# Editing a minibinder against a bacterial sliding clamp

The starting design was a 74-residue minibinder, modelled against a DNA polymerase III beta sliding clamp C-terminal domain-containing protein from Actinomycetota. All structures and effects on binding here were computational predictions, not measurements.

Target: MLFSRLIEGQFPSWRQLVPESFEHEVRLPREELVEVARRISQLAQRNAPLRFAFSEGELTVAAETPEVGDASEALPAPYSGEPLEIAFNPQFLIEGLESVDGDELAVKLSSPLRPGLLQPVGREDFSYLVMPIRLNV

Starting design: SNRRYYFKVDGKTYMLEFDEDNPPYYAIFIAKSSEEFDEQNFGIHIFKGDTPEDVMKKFAKSKGYDPDKIILLN

Structure prediction before any mutation:
């Protein structure tokens, strides 16, 4: 056996996963968003994607329920531009939302298939990176 | 190359990665194995910090865990 050590870097650096820029930055009241996400996730079918639907001035958080239809709740959001819907694993998204402290968080997004970034507003020492789920429909 | 630390707190195992190409930032993953990382389904905590220990403690506090109960595995 020539080596016991394998090549490091089997796993890509997290830096390579972070988009260089984000088309959207939406600042939201942290506690309200966390509570909405928890409520919708509690009503959702187990492991149902947690959908964030942005439209002019609004964010709707939604998920498929075990019965009929979706659970959803809307909150005001300073979003402008084309409608954008991005889905996340609820466990990873809620973990990220709960890890941000302070009164506001920034939700930074580019597209439905690229990672999102969560940051506390006014701090530089923490971010949370979350990969979206591709929706089947 | 990056440096990796495995640690346990509150019965869960995590991997902390120092990115030598982007100091002073550290990434924390829920770990069972780095070979099982799914680049299409993840959440990663990214901390600015001075040392791996400082970052592990910040992470534990952010989760409501006792930072004095962190166990370094490597």
């Amino acid at each position: 056996m020539l080596f016991s050590r394998l090549i490091e870097g089997q796993f890509p650096s997290w830096r390579q996963l972070v988009p260089e820029s984000f088309e959207h930055e939406v600042r939201l009241p942290r506690e309200e968003l966390v509570e909405v996400a928890r409520r919708i996730s509690q009503l959702a079918q187990r492991n149902a994607p947690l959908r964030f639907a942005f439209s002019e001035g609004e964010l709707t958080v939604a998920a498929e329920t075990p019965e009929v239809g979706d659970a959803s709740e809307a909150l005001p959001a300073p979003y402008s531009g084309e409608p954008l819907e991005i889905a996340f694993n609820p466990q990873f998204l809620i973990e990220g939302l709960e890890s941000v402290d302070g009164d506001e968080l920034a939700v930074k997004l580019s597209s439905p298939l690229r990672p999102g970034l969560l940051q506390p507003v006014g701090r530089e020492d923490f971010s949370y990176l979350v990969m979206p789920i591709r929706l089947n429909v | 190359s990056n440096r990796r630390y495995y640690f346990k707190v509150d019965g869960k195992t995590y991997m902390l990665e120092f990115d030598e190409d982007n100091p002073p930032y550290y990434a924390i993953f829920i770990a069972k194995s780095s070979e099982e990382f799914d680049e299409q389904n993840f959440g990663i905590h990214i901390f600015k910090g001075d040392t791996p220990e400082d970052v592990m403690k910040k992470f534990a506090k952010s989760k409501g865990y006792d930072p004095d109960k962190i166990i370094l595995l490597n």

The binder's fourth strand and the loop before it lay alongside a target strand, with binder F42, I44, I46 and K48 making backbone hydrogen bonds to target M131, L129, S127 and D125, respectively. Binder M15, Y25, A27, F29 and F37 gathered around the target's aromatic F11 and W14, while binder K63 formed a salt bridge with target E95. Each trial edited the incumbent, the best design so far.

Trial 1. R4Y, F37Y and K48V lowered predicted affinity. Y4 lost arginine's hydrogen bond to the target's F11 backbone, and Y37 slipped off F11. V48 kept lysine's contacts with target D125, so the losses around F11 seemed the likelier cause. The starting design stayed.

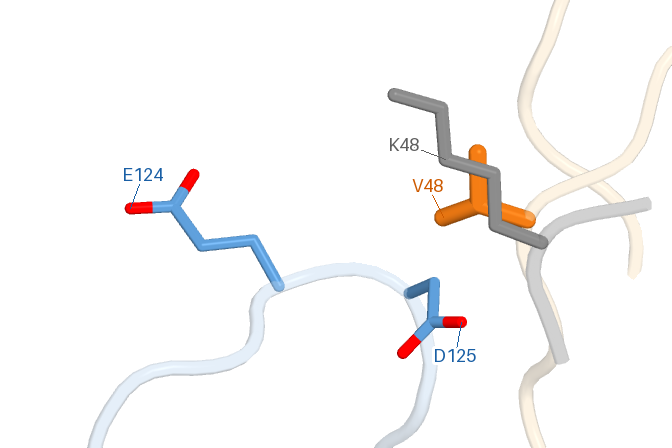
K48V beside target E124 and D125, with the old side chain gray, the new one orange and target residues blue. Throughout, dashed lines are the polar contacts of just the one model drawn; some don't hold up in repeat predictions, and the text doesn't count them.

Trial 2. S34E, D38L and G43A were predicted to be helpful, producing a new incumbent. In a shifted pose, A43 rested against target F92, Y128 and V130, which glycine had only skimmed. E34 gained a backbone hydrogen bond with target L2, and L38 grazed target I7. Alanine's methyl group plausibly filled a small hydrophobic gap, though the three edits shared the credit.

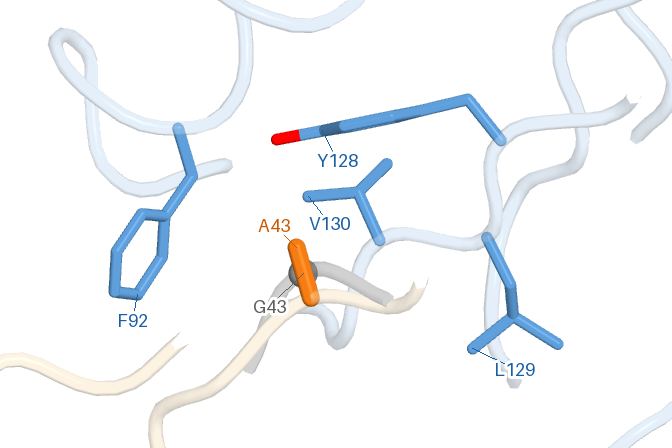
G43A among target F92, Y128, L129 and V130.

Trial 3. With E17A, F29L and I44V, predicted affinity was higher, and all three were carried forward. A17 traded target W14 for F11, L29 touched target I7 and F11, and V44 kept the backbone bond to target L129 without the side-chain contact. Binder R4 and Y6 gained hydrogen bonds to the target backbone, perhaps offsetting the packing lost with smaller side chains.

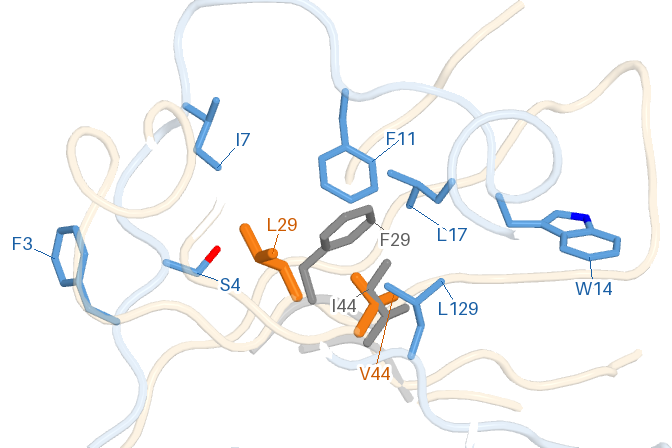
F29L and I44V with target F3, I7, F11, W14, L17 and L129.

Trial 4. R4T, L29K and K32E were computed to be highly unfavorable and were dropped. T4 lost arginine's hydrogen bonds to the backbone of target I7 and G9. E32 gave up a hydrogen bond to target Q91 and contact with F92. K29 still met target F11 but left I7, and a charge probably suited this oily patch poorly.

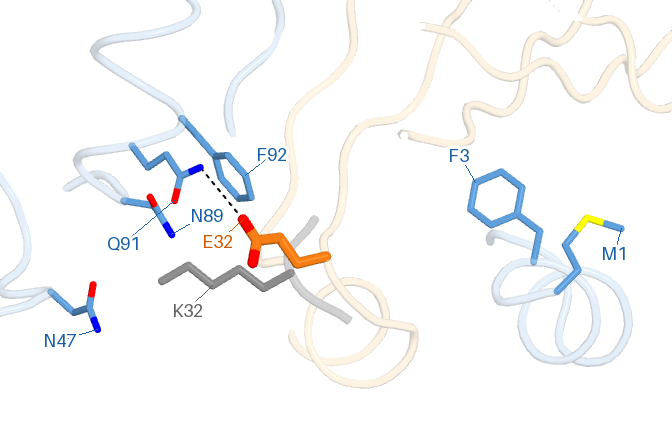
K32E near target N89, Q91 and F92.

Trial 5. S33D, E34S and V44I gave what was expected to be a much weaker binder. The pose moved, S34 lost glutamate's hold on target I7 and the E8 backbone, and binder F37 also left I7. Position 33 made no lasting contact either way. I44 added packing against target L17 and L129, apparently too little to compensate.

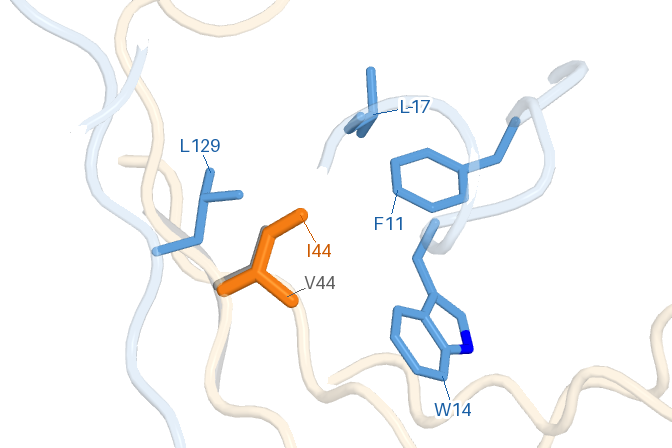
V44I with target F11, W14, L17 and L129.

Trial 6. Y14K, V44I and F47L were predicted to be very damaging. The edited sites offered little explanation: position 14 stayed off the interface, I44 added side-chain contact with target L129, and L47 still met target F126. Elsewhere, binder R4 and Y6 lost hydrogen bonds to the target while D19 and N22 gained them. The incumbent held.

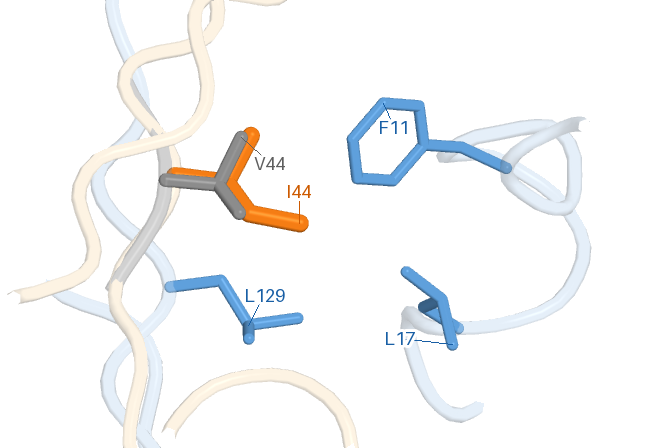
V44I beside target F11, L17 and L129.

Trial 7. After K32L, Q40Y and I46L, predicted affinity was lower. L32 stayed against target F92 but could not replace lysine's hydrogen bond to target Q91. Y40 kept contact with target M131 and L46 added target W14, leaving the missing polar bond as one possible cause. None of the edits was kept.

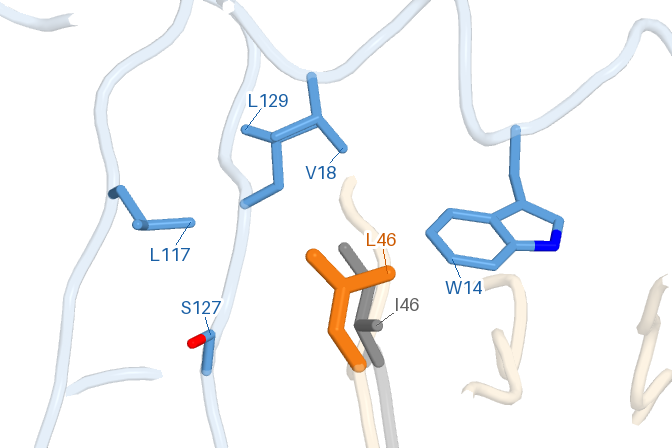
I46L among target W14, V18, S127 and L129.

Trial 8. Y6W, Y25I and K48R were predicted to be tolerated, with about the same affinity. The larger W6 spread across target M1, F3, S4, I7 and E8 but lost tyrosine's hydrogen bond to the I7 backbone, possibly an even trade. I25 and R48 preserved contacts with target W14 and D125, respectively. The incumbent remained.

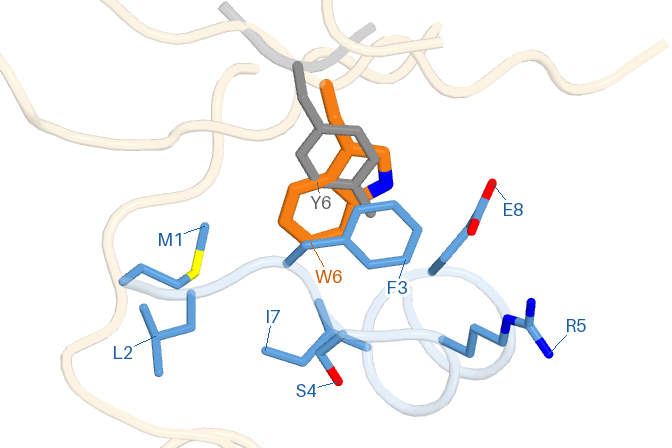
Y6W beside target M1, F3, S4, I7 and E8.

Trial 9. E34F, N41W and I46H were predicted to be very harmful. The binder could not be placed reliably, so its new contacts were unknown. In the incumbent, E34 had engaged target I7 and E8, N41 had brushed target F92, and I46 had paired with target S127. Bulkier rings, or more polarity along the paired strand, may have disturbed that fit.

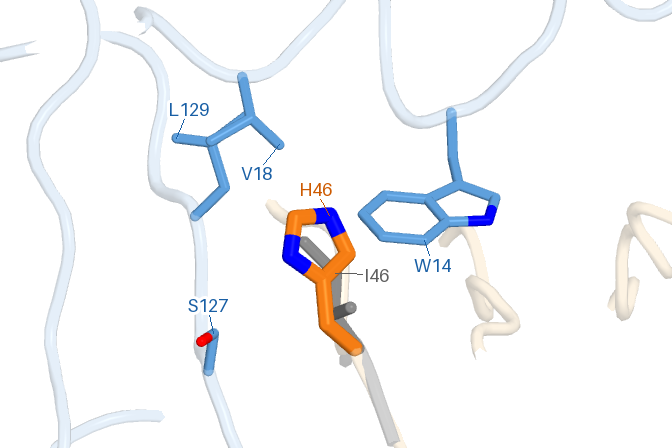
I46H with target W14, V18, S127 and L129.

Trial 10. S33T, F42V and K48E sharply lowered predicted affinity, and no dependable pose emerged. S33 had made no stable contact, but F42 had lain against target L17 and M131, which valine might struggle to span. E48 also brought a negative charge to a position that had faced the target's acidic D125.

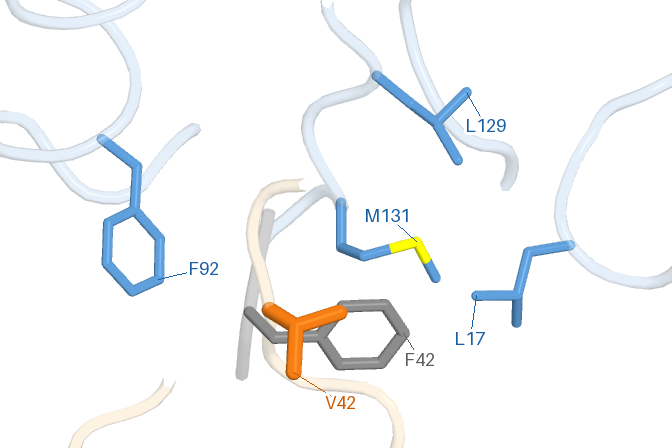
F42V with target L17, F92, L129 and M131.

Trial 11. A17V, E34V and N41L were computed to be strongly unfavorable. V17 stayed on target F11, but the binder shifted, V34 lost target I7 and E8, and L41 only grazed target L17 and M131. Binder Y6 and K32 lost hydrogen bonds too. The extra hydrophobic surface seemed a poor substitute for those polar links.

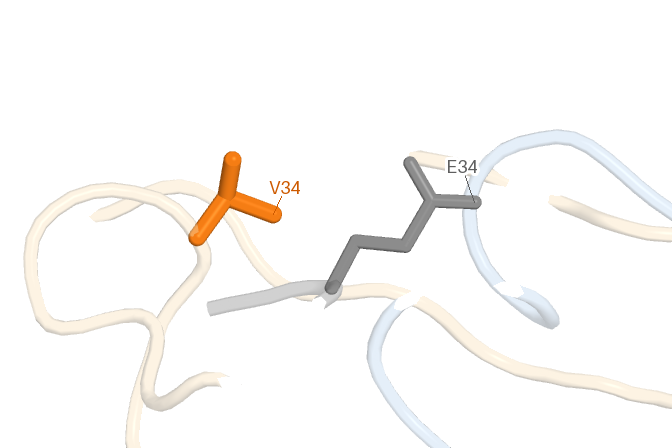
E34V, with the old binder laid onto the new pose and no target residue near enough to draw.

Trial 12. With Q40G, A43I and H45A, the design was expected to be a far weaker binder, and its placement was uncertain. The edits removed the glutamine that had touched target M131 and the histidine that had bonded to target E95. Branched isoleucine may also have been too large for alanine's niche among target F92, Y128 and V130.

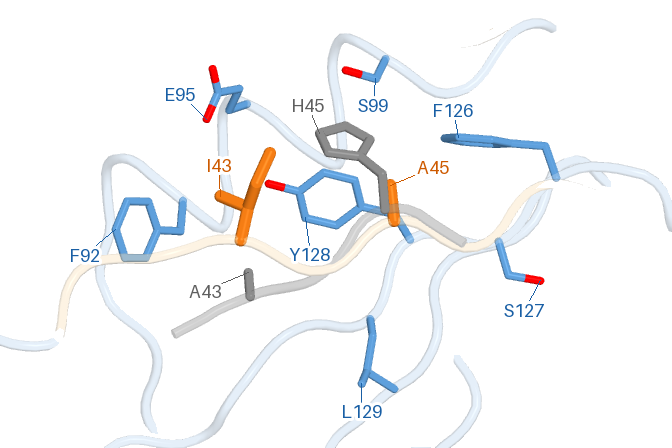
A43I and H45A with target F92, E95, F126 and Y128.

Trial 13. A31D, F37W and Q40W were predicted to be severely damaging. The pose changed, with W37 meeting target L6 instead of I7 and F11. D31 lost alanine's faint hydrophobic contacts, and neighboring binder I30 came off target F92. W40 reached target L17 as well as M131, but the losses apparently outweighed that gain.

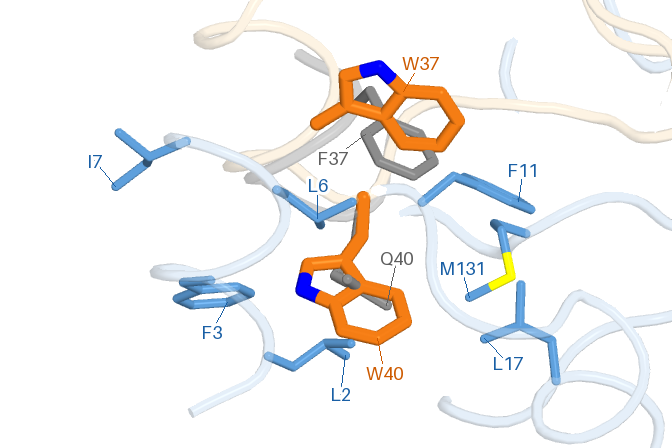
F37W and Q40W with target L6, I7, F11, L17 and M131.

Trial 14. For Y6F, M15L and A43F, predicted affinity was far lower, with no trustworthy pose to inspect. F6 lacked the hydroxyl of Y6, which had bonded to the target's I7 backbone, and L15 replaced a methionine lying against target I7 and F11. A phenyl ring at position 43 plausibly crowded target F92 and Y128.

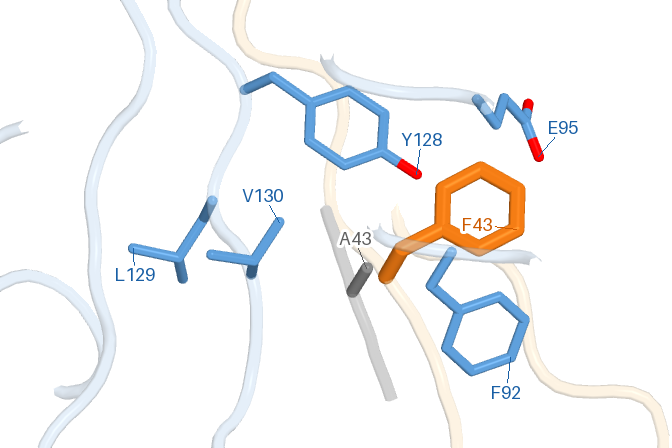
A43F among target F92, E95, Y128 and V130.

Trial 15. A31S, K32P and A43G were computed to be very unfavorable. S31 had no lasting target contact, P32 lost target Q91 and F92, and G43 merely skimmed target F92, Y128 and V130, where alanine had fitted closely. Alongside the isoleucine and phenylalanine variants, this suggested a narrow size preference at position 43, although no trial isolated it.

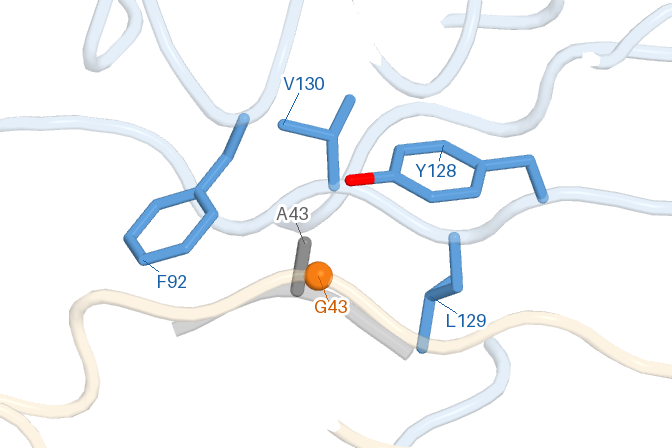
A43G beside target F92, Y128, L129 and V130.

Trial 16. T13S, A31I and I46N were predicted to be highly harmful. S13 lost a faint contact with target S4, while I31 gained target F3. N46 kept the backbone bond to target S127 but no longer packed there, and set a polar amide against target W14, probably a poor match. Binder Y25 also left W14, and binder Y6 and E34 lost their links to target I7.

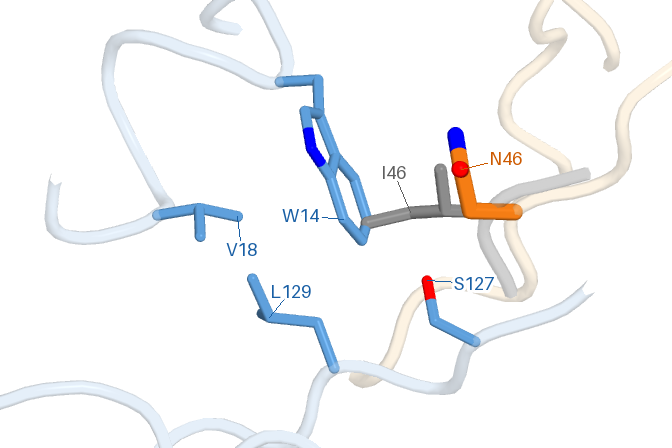
I46N near target W14, V18, S127 and L129.

Trial 17. R4P, F42L and K63E left predicted affinity much lower, so the design from trial 3 remained the incumbent. P4 lost arginine's hydrogen bonds to the target backbone, and L42 held target M131 but not L17. E63 replaced the salt bridge to target E95 with neighboring negative charges, which likely repelled each other.

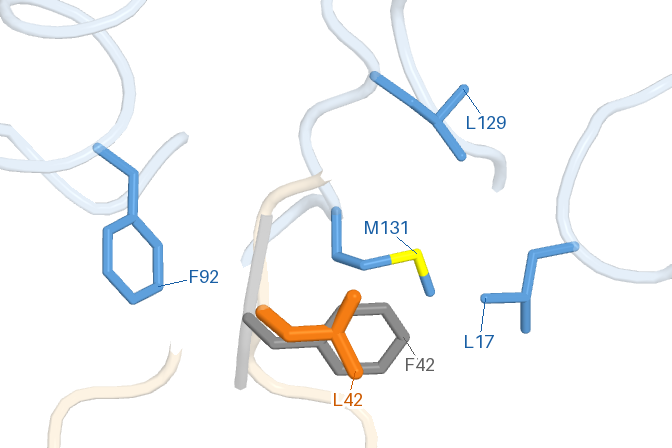
F42L beside target L17, F92, L129 and M131.

Trial 18. L29F, K32N and H45S were predicted to be advantageous and were kept. The restored F29 spanned target F3, F11, W14 and L17, and N32 preserved lysine's contacts with target Q91 and F92. S45 gave up a hydrogen bond to target E95, while binder E34 gained a salt bridge with target R5. Broader aromatic packing may have helped, though leucine at position 29 had also been part of an improvement.

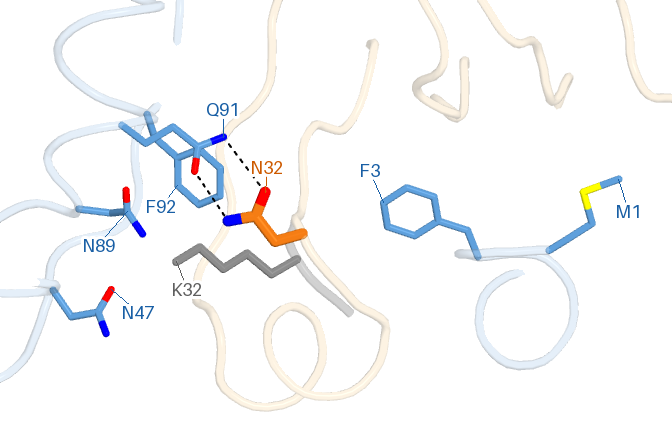
K32N near target N89, Q91 and F92.

The design from trial 18 was the best overall, with a confidently modelled interface and far higher predicted affinity than the start. It carried E17A, K32N, S34E, D38L, G43A, I44V and H45S.

Final design: SNRRYYFKVDGKTYMLAFDEDNPPYYAIFIANSEEEFLEQNFAVSIFKGDTPEDVMKKFAKSKGYDPDKIILLN

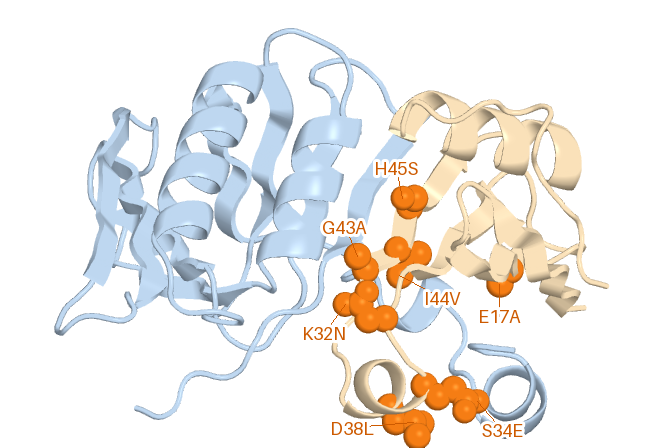
The final complex, with the target pale blue, the binder pale orange and side chains that differ from the start as orange spheres.

Because edits always came in groups, the lessons for single positions were inferences. The predictions favored a binder that paired its backbone with the target's D125 to M131 stretch through positions 42, 44, 46 and 48. Along that edge, they favored phenylalanine at 42 to reach target L17 and M131, alanine at 43 against target F92 and Y128, and aliphatic side chains at 44 and 46. Beside it, hydrophobic binder residues Y6, M15, Y25, A27, F29 and F37 covered the target's F3, F11 and W14.

Around this core, the predictions favored polar partners: arginine at 4 for the target backbone, a hydrogen-bond donor at 32 for target Q91, glutamate at 34 near target R5, and lysine at 63 opposite target E95. They argued against glycine or bulk at 43, smaller side chains at 42, polar ones at 29 or 46, hydrophobic ones at 34, and acidic residues facing the target's E95 or D125.